Tuning a minibinder against a DUF1697 protein

The starting design is a 70-residue minibinder that lays its strands against a mostly helical face of a DUF1697 domain-containing protein from Flavobacteriaceae. All structures and binding effects described here are computed, and none has been measured.

Target sequence: MQAHIAFLRGINVAGKKKFPKAEQVATLNKLGFKKPKVYLHTGNWIFDTSEKDVASKISEAITKKYGWDVPVLVKTASEIETIVQNCPFSEEKKIKSYFTLLHQPPQQELIKAIDPKAYPNEEFHITPYCVYFYSETGYGRTKCNNNFFETKLKVSATTRNYKTMMKVLELTT

Starting design: MKGIEYFLEPVTEASPNAERAAFILYSEEEIPKEQAEAVAAELLRKAYPDHKASVFMLDKNEWRILLTRK

Modelled complex:
Amino acid sequence: MQAHIAFLRGINVAGKKKFPKAEQVATLNKLGFKKPKVYLHTGNWIFDTSEKDVASKISEAITKKYGWDVPVLVKTASEIETIVQNCPFSEEKKIKSYFTLLHQPPQQELIKAIDPKAYPNEEFHITPYCVYFYSETGYGRTKCNNNFFETKLKVSATTRNYKTMMKVLELTT
Amino acid sequence: MKGIEYFLEPVTEASPNAERAAFILYSEEEIPKEQAEAVAAELLRKAYPDHKASVFMLDKNEWRILLTRK
């Protein structure tokens, strides 16, 4: 039995896939996981399980009830902790940074094709599981957002800020 | 650990046998990473000898110490 975190991609965006927190809680509670919790309305689900293939279980439940195709990334608490710990930025930048979690490891050629020097106001480091991102001007003005990396790397991705990453880890305790 | 007064509180009720635990490390002053690491090491030695610890800054004066049983 291990603590898990599921990240839902693209709910409650531009008035589409309206999935209030209470509906998320109700859906999660029906899946039989231990210690189910939902943080915010942006699709951060925390639970204990020993089951395999958890992402498919969640996405299928959402499709069955709502008819939506919602990409779901599931990681153990230990995997998320490692991702955060491996952030290459200084401590001051890390707490202001973003974690673009890659749902599948991208092809290495696609990673190499992205030149960080082409984006001088932004700092990012791409690993198979996460793009670590920092901007001096803030995430809302960046060209290198979640959609950018999905397009360039040809994988689904879900971005969360440092505060959210730390809170979901805290909720696994 | 010399130089600053700090507070160390569990996030949830902490048991030495829990698989995962978290602590809030807080001060009125800035806490350097090295000091947060030293506090975590002392916590392991005094109360959680079967765990490993990681430290994560939330602000210059506030950290989380996350423990996982080995």

At the center, the binder's Phe56 rests on the target's Glu81, Val84, Gln85 and Met166. The binder's Leu58 also leans on Met166, while its Met57 meets the target's Glu91 and Ile95 and makes a backbone hydrogen bond to Tyr162. Around them, the binder's Arg20, Lys33, Lys60 and Arg64 form salt bridges with the target's Glu81, Glu91, Glu92 and Glu170, respectively. Each round makes substitutions in the best binder so far, called the incumbent.

What happens when Leu66, a strand residue lying against the target's Glu81 and Leu169, changes to Phe? The variant ranks higher and becomes the incumbent. Phe66 keeps the contact with Leu169 and trades Glu81 for Glu170, while the binder's Arg64 shifts its packing from Met166 to Glu170. The broad ring probably covers the leucine and the hydrocarbon stem of the glutamate more fully.

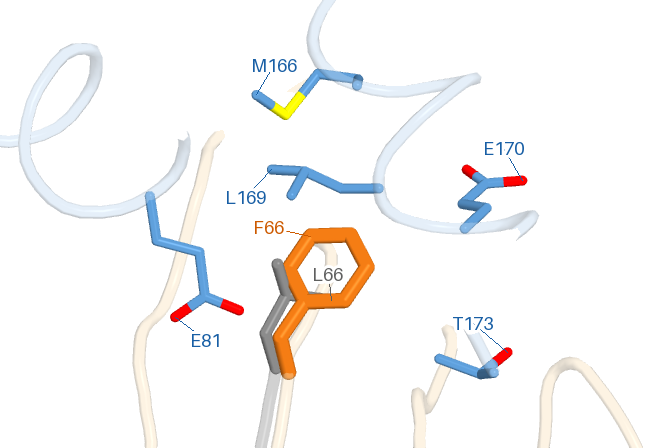
Leu66 to Phe is shown near the target's Glu81, Leu169 and Glu170, with the old side chain gray, the new one orange and target residues blue. The close-ups each come from a single predicted structure, whose polar contacts are dashed; the text goes by what most predictions agree on, which may be fewer bonds.

How does the design respond to Ala21 to Ser together with Phe56 to Arg? Ala21 only grazes the target's Thr173, whereas Phe56 lies on the patch around Val84 and Met166. The pair comes out far behind in the prediction, with no reliable binding pose. Putting a charge in place of a central nonpolar ring is the likelier cause, though the serine may contribute.

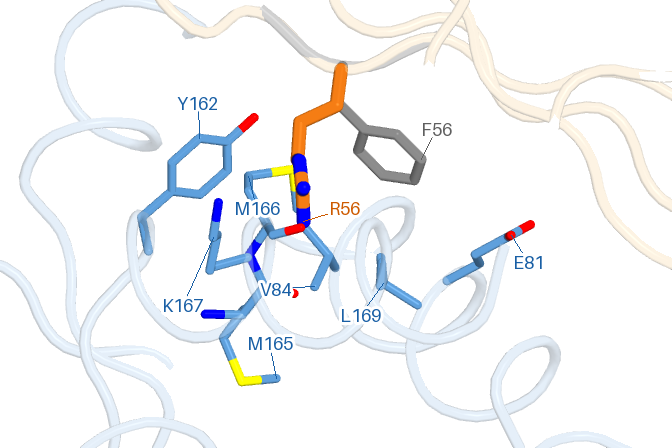
Phe56 to Arg is overlaid on the earlier pose, near the target's Glu81, Val84 and Met166.

What of Ala22 to Leu, Leu58 to Met and Arg64 to Pro? These strand residues touch the target's Thr173, Met166 and Glu170, respectively. The variant ranks far lower, and its placement is uncertain. Proline cannot keep the salt bridge to Glu170 and lacks the backbone NH that strands use to pair, so it is a natural suspect, but the three effects cannot be separated.

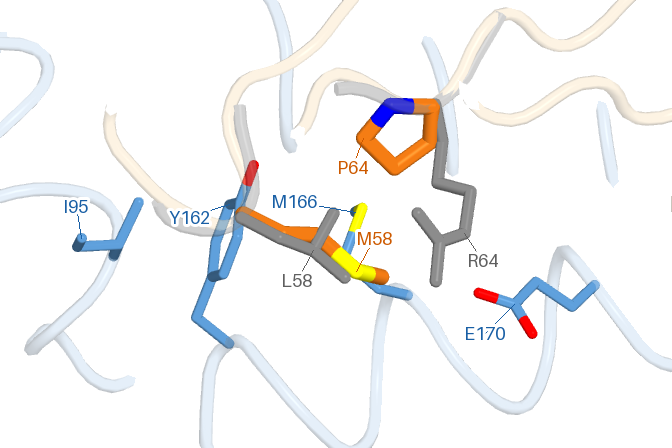
Leu58 to Met and Arg64 to Pro are overlaid on the earlier pose, beside the target's Met166 and Glu170.

Where do Arg20 to Met, Lys60 to Pro and Thr68 to Lys lead? Arg20 lies against the target's Ala77 and Thr172, hydrogen bonds to the latter and pairs with Glu81. Lys60 reaches Glu92 from a loop, and Thr68 brushes Ser78 and Glu81. This combination falls far behind, without a dependable pose. Removing the positive partners of Glu81 and Glu92 could explain it, as could a loop stiffened by proline.

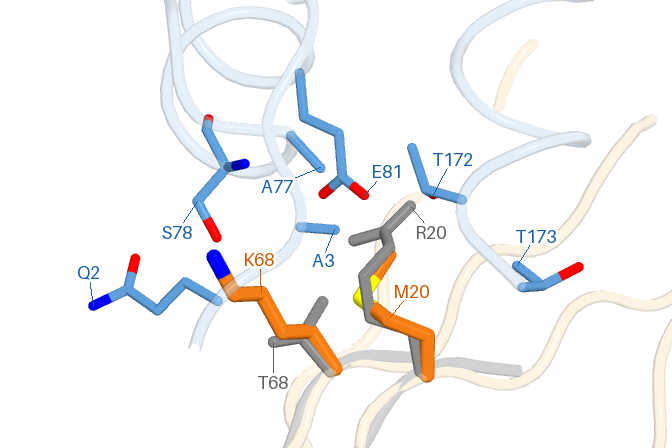
Arg20 to Met and Thr68 to Lys are overlaid on the earlier pose, near the target's Ala77, Ser78, Glu81 and Thr172.

How do Val11 to Gly, Ala21 to Ser and Phe66 to Leu fare together? Val11 skims the target's Glu170 and Thr173, Ala21 skims Thr173, and Phe66 covers Leu169 and Glu170. The design ranks much lower and finds no convincing position on the target. Restoring leucine presumably gives up the earlier gain, yet the starting design docks with leucine there. Glycine and serine may add to the loss by loosening the binder's fold.

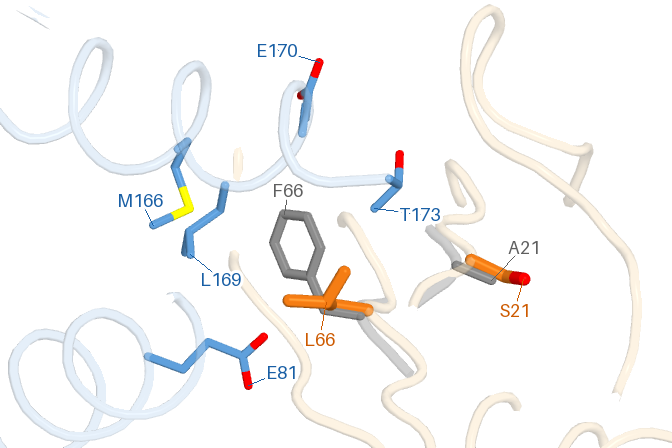
Phe66 to Leu and Ala21 to Ser are overlaid on the earlier pose, near the target's Leu169, Glu170 and Thr173.

What does Lys60 to Tyr do on its own, at the salt bridge with the target's Glu92? It puts the variant far behind the incumbent, with no trustworthy pose. Neither tyrosine nor the earlier proline can supply a positive charge, which suggests that this loop benefits from one near the acidic Glu91 and Glu92.

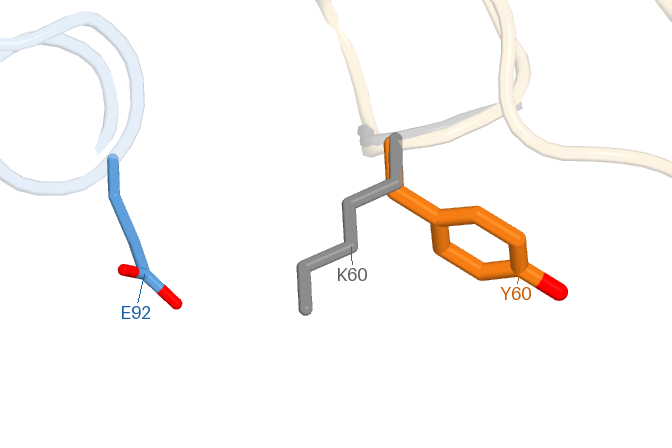
Lys60 to Tyr is overlaid on the earlier pose, beside the target's Glu92.

And Arg20 to Tyr, at the residue that links the target's Ala77, Glu81 and Thr172? The prediction ranks it far lower and cannot place it with confidence. Arginine offers a slender stem for packing and a charged tip that donates hydrogen bonds. Tyrosine, like methionine before it, offers packing without the charge, so the pairing with Glu81 probably matters.

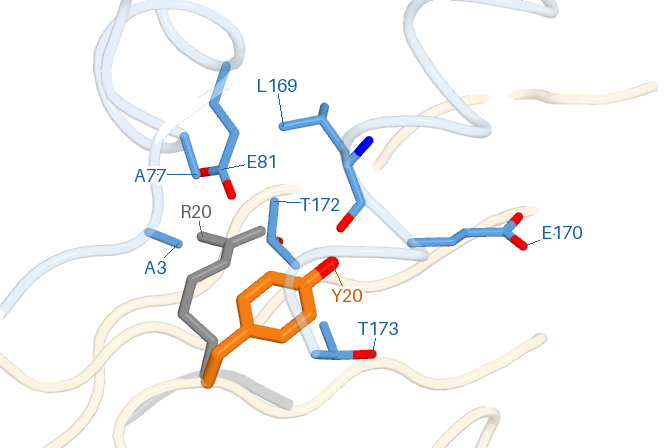
Arg20 to Tyr is overlaid on the earlier pose, among the target's Ala77, Glu81 and Thr172.

What follows from Gly3 to Asn, Lys33 to Arg and Thr68 to Ser? Gly3 has no lasting contact with the target, and Thr68 only brushes Ser78 and Glu81. Lys33, on the binder's helix, pairs with the target's Glu91 close to the like-charged Lys94. The variant comes out ahead, and all three substitutions carry forward. Arg33 keeps the same neighbors, while Asn3 and Ser68 make no steady contact. Elsewhere, the binder's Arg20 stops packing against Thr172 and its Ser54 loses a hydrogen bond to Gln85. Arginine may engage Glu91 better, but the contacts do not explain the gain.

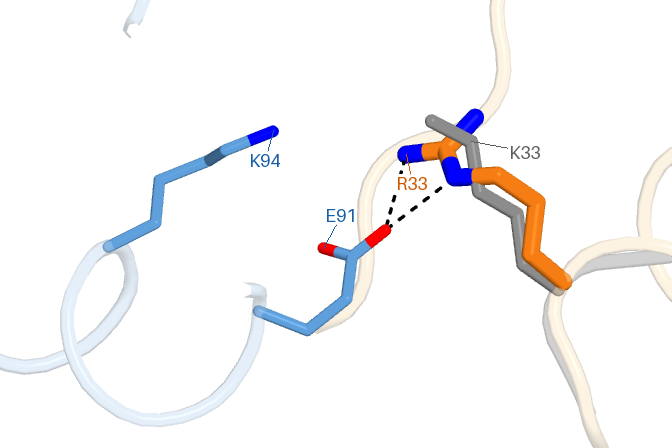
Lys33 to Arg is shown with the target's Glu91 and Lys94.

How does the prediction treat Ser54 to Arg with Ser68 to Arg? Ser54 lightly touches the target's Glu81 and Gln85, and Ser68 has no steady partner. The pair ranks far lower, leaving the pose unresolved. Two long cations on neighboring strands, near the binder's own Arg20, may crowd or repel one another, though neither is tested alone.

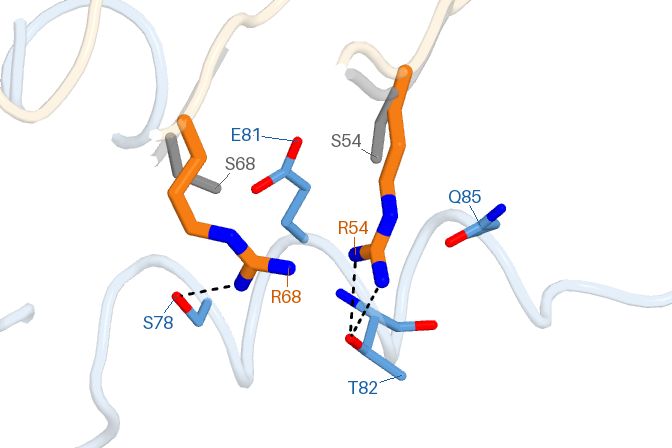
Ser54 to Arg and Ser68 to Arg are shown near the target's Ser78, Glu81, Thr82 and Gln85.

What if Ser54 to Arg comes with Val11 to Asp instead? Ser54 still sits at the edge of the target's Glu81 and Gln85, and Val11 at the edge of Glu170 and Thr173. This variant also lands far behind, with no credible pose. Aspartate would bring a negative charge close to Glu170, a plausible source of repulsion, but the pairing leaves the arginine's role open.

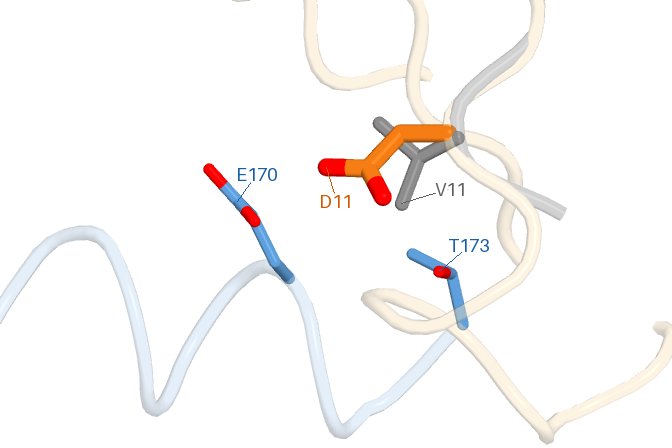
Val11 to Asp is overlaid on the earlier pose, near the target's Glu170 and Thr173.

What comes of Glu30 to Lys, Pro49 to Lys and His51 to Tyr, at positions with no stable target contact? The design ranks higher and takes over as the incumbent. The new residues make no stable contact either, so the interface offers no direct explanation. A more positive binder may suit this glutamate-rich face, or the substitutions may help the binder's own fold.

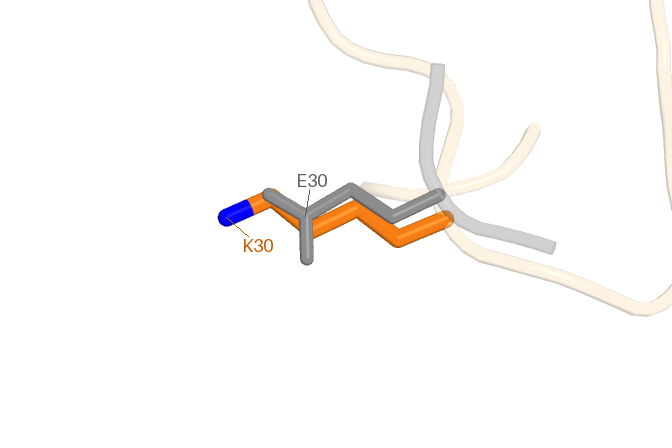
Glu30 to Lys is shown, with no target residue close enough to draw.

How about Lys2 to Glu, Tyr48 to Phe and Lys52 to Glu, also at positions with no steady partner on the target? They come out far behind. The binder adopts a different pose, in which Phe48 just reaches the target's Gly140 and neither glutamate finds a lasting contact. Reversing two positive charges may make the acidic site less attractive, although the effect of Phe48 is not isolated.

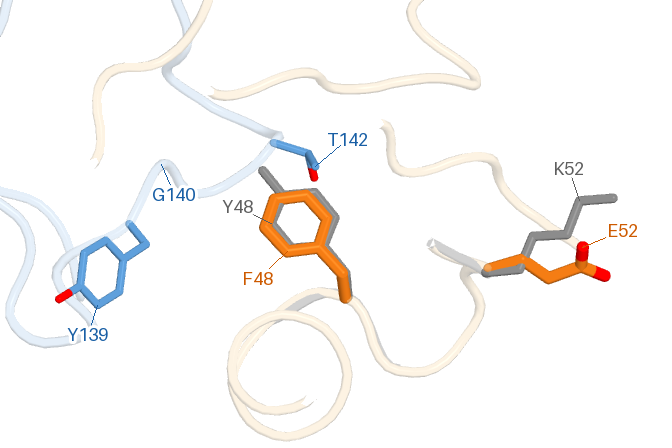
Tyr48 to Phe and Lys52 to Glu are shown with the old binder overlaid on the new pose, near the target's Tyr139, Gly140 and Thr142.

What is the effect of Glu29 to Lys with Ser54 to Arg? Glu29 has no regular target contact, and in the incumbent Ser54 hydrogen bonds to the target's Glu81. The pair comes out ahead and is kept. Arg54 lies along Glu81 and Gln85, forms a salt bridge with Glu81 and hydrogen bonds to Thr82 and Gln85, while Lys29 makes no steady contact. The longer reach and the charge plausibly suit this polar stretch of helix. The earlier losses with Arg54 may therefore reflect its companion substitutions or the less positive binder it was placed in, and Lys29 may share the credit here.

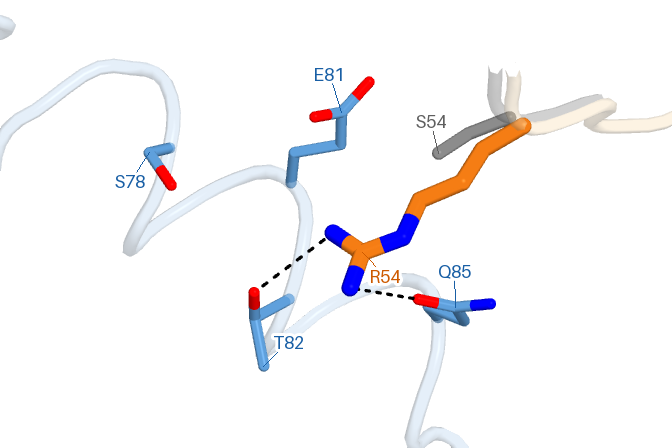
Ser54 to Arg is shown beside the target's Glu81, Thr82 and Gln85.

Where does Phe66 to Val, replacing the ring that rests on the target's Leu169 and Glu170, leave the design? It ranks far lower, with no well-defined pose. Valine suits strands but is probably too short to cover this surface. With phenylalanine also ahead of leucine, the position appears to reward size as well as nonpolar character.

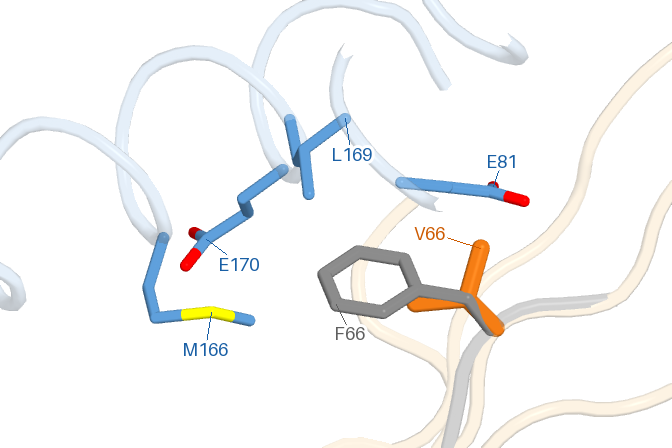
Phe66 to Val is shown near the target's Met166, Leu169 and Glu170.

What does Ile24 to Arg do, at a strand position without a consistent target contact? The variant ranks higher and is carried forward. Arg24 has no consistent contact either, although the binder's Val11 again settles against the target's Glu170. A small shift in seating or the extra positive charge could be responsible, but the contacts leave the cause unclear.

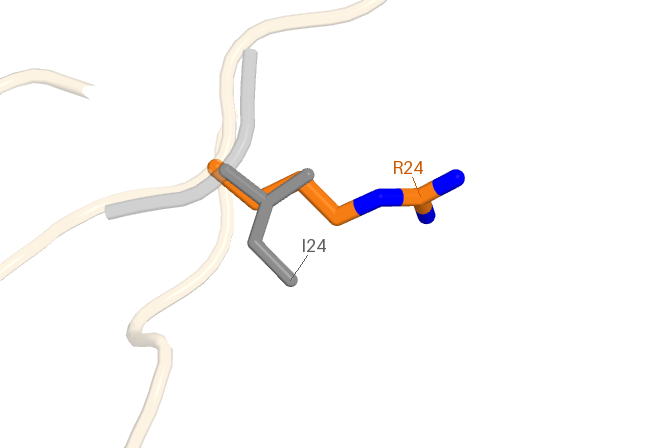
Ile24 to Arg is shown, with no target residue near enough to appear.

This last incumbent is the best design overall, ranking far above the start with a confidently predicted interface. It carries Asn3, Arg24, Lys29, Lys30, Arg33, Lys49, Tyr51, Arg54, Phe66 and Ser68.

Final design: MKNIEYFLEPVTEASPNAERAAFRLYSEKKIPREQAEAVAAELLRKAYKDYKARVFMLDKNEWRIFLSRK

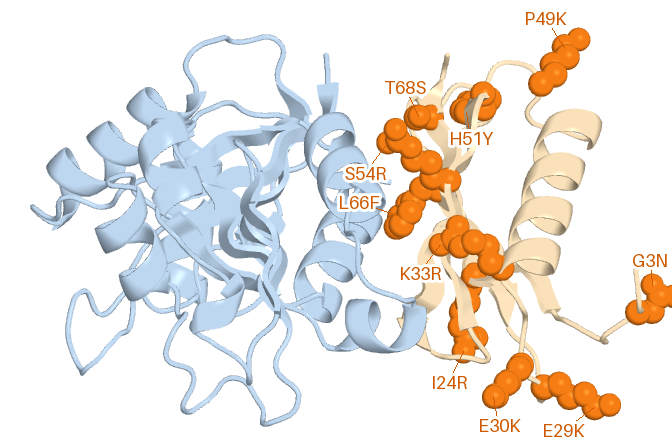
The whole final complex is shown with the target pale blue, the binder pale orange and the side chains that differ from the start as orange spheres.

For this target, the predictions favor a nonpolar center with a positive rim. The binder's Phe56, Met57 and Leu58 cover the target's Val84, Ile95 and Met166, and a large ring at binder position 66 suits Leu169 and Glu170. Arginines at binder positions 20 and 54 pair with the target's Glu81, while those at 33 and 64 pair with Glu91 and Glu170. Lysine is favored at binder position 60, although its bridge to Glu92 is not among the final contacts. Added positive charge away from the interface also accompanies several gains.

The clearest things to avoid are a small side chain at binder position 66 and tyrosine in place of Arg20 or Lys60. With less certainty, since these come only in combinations, the predictions also disfavor new acidic residues, a charge at 56, proline at 60 or 64, serine at 21 and a long cation at 68.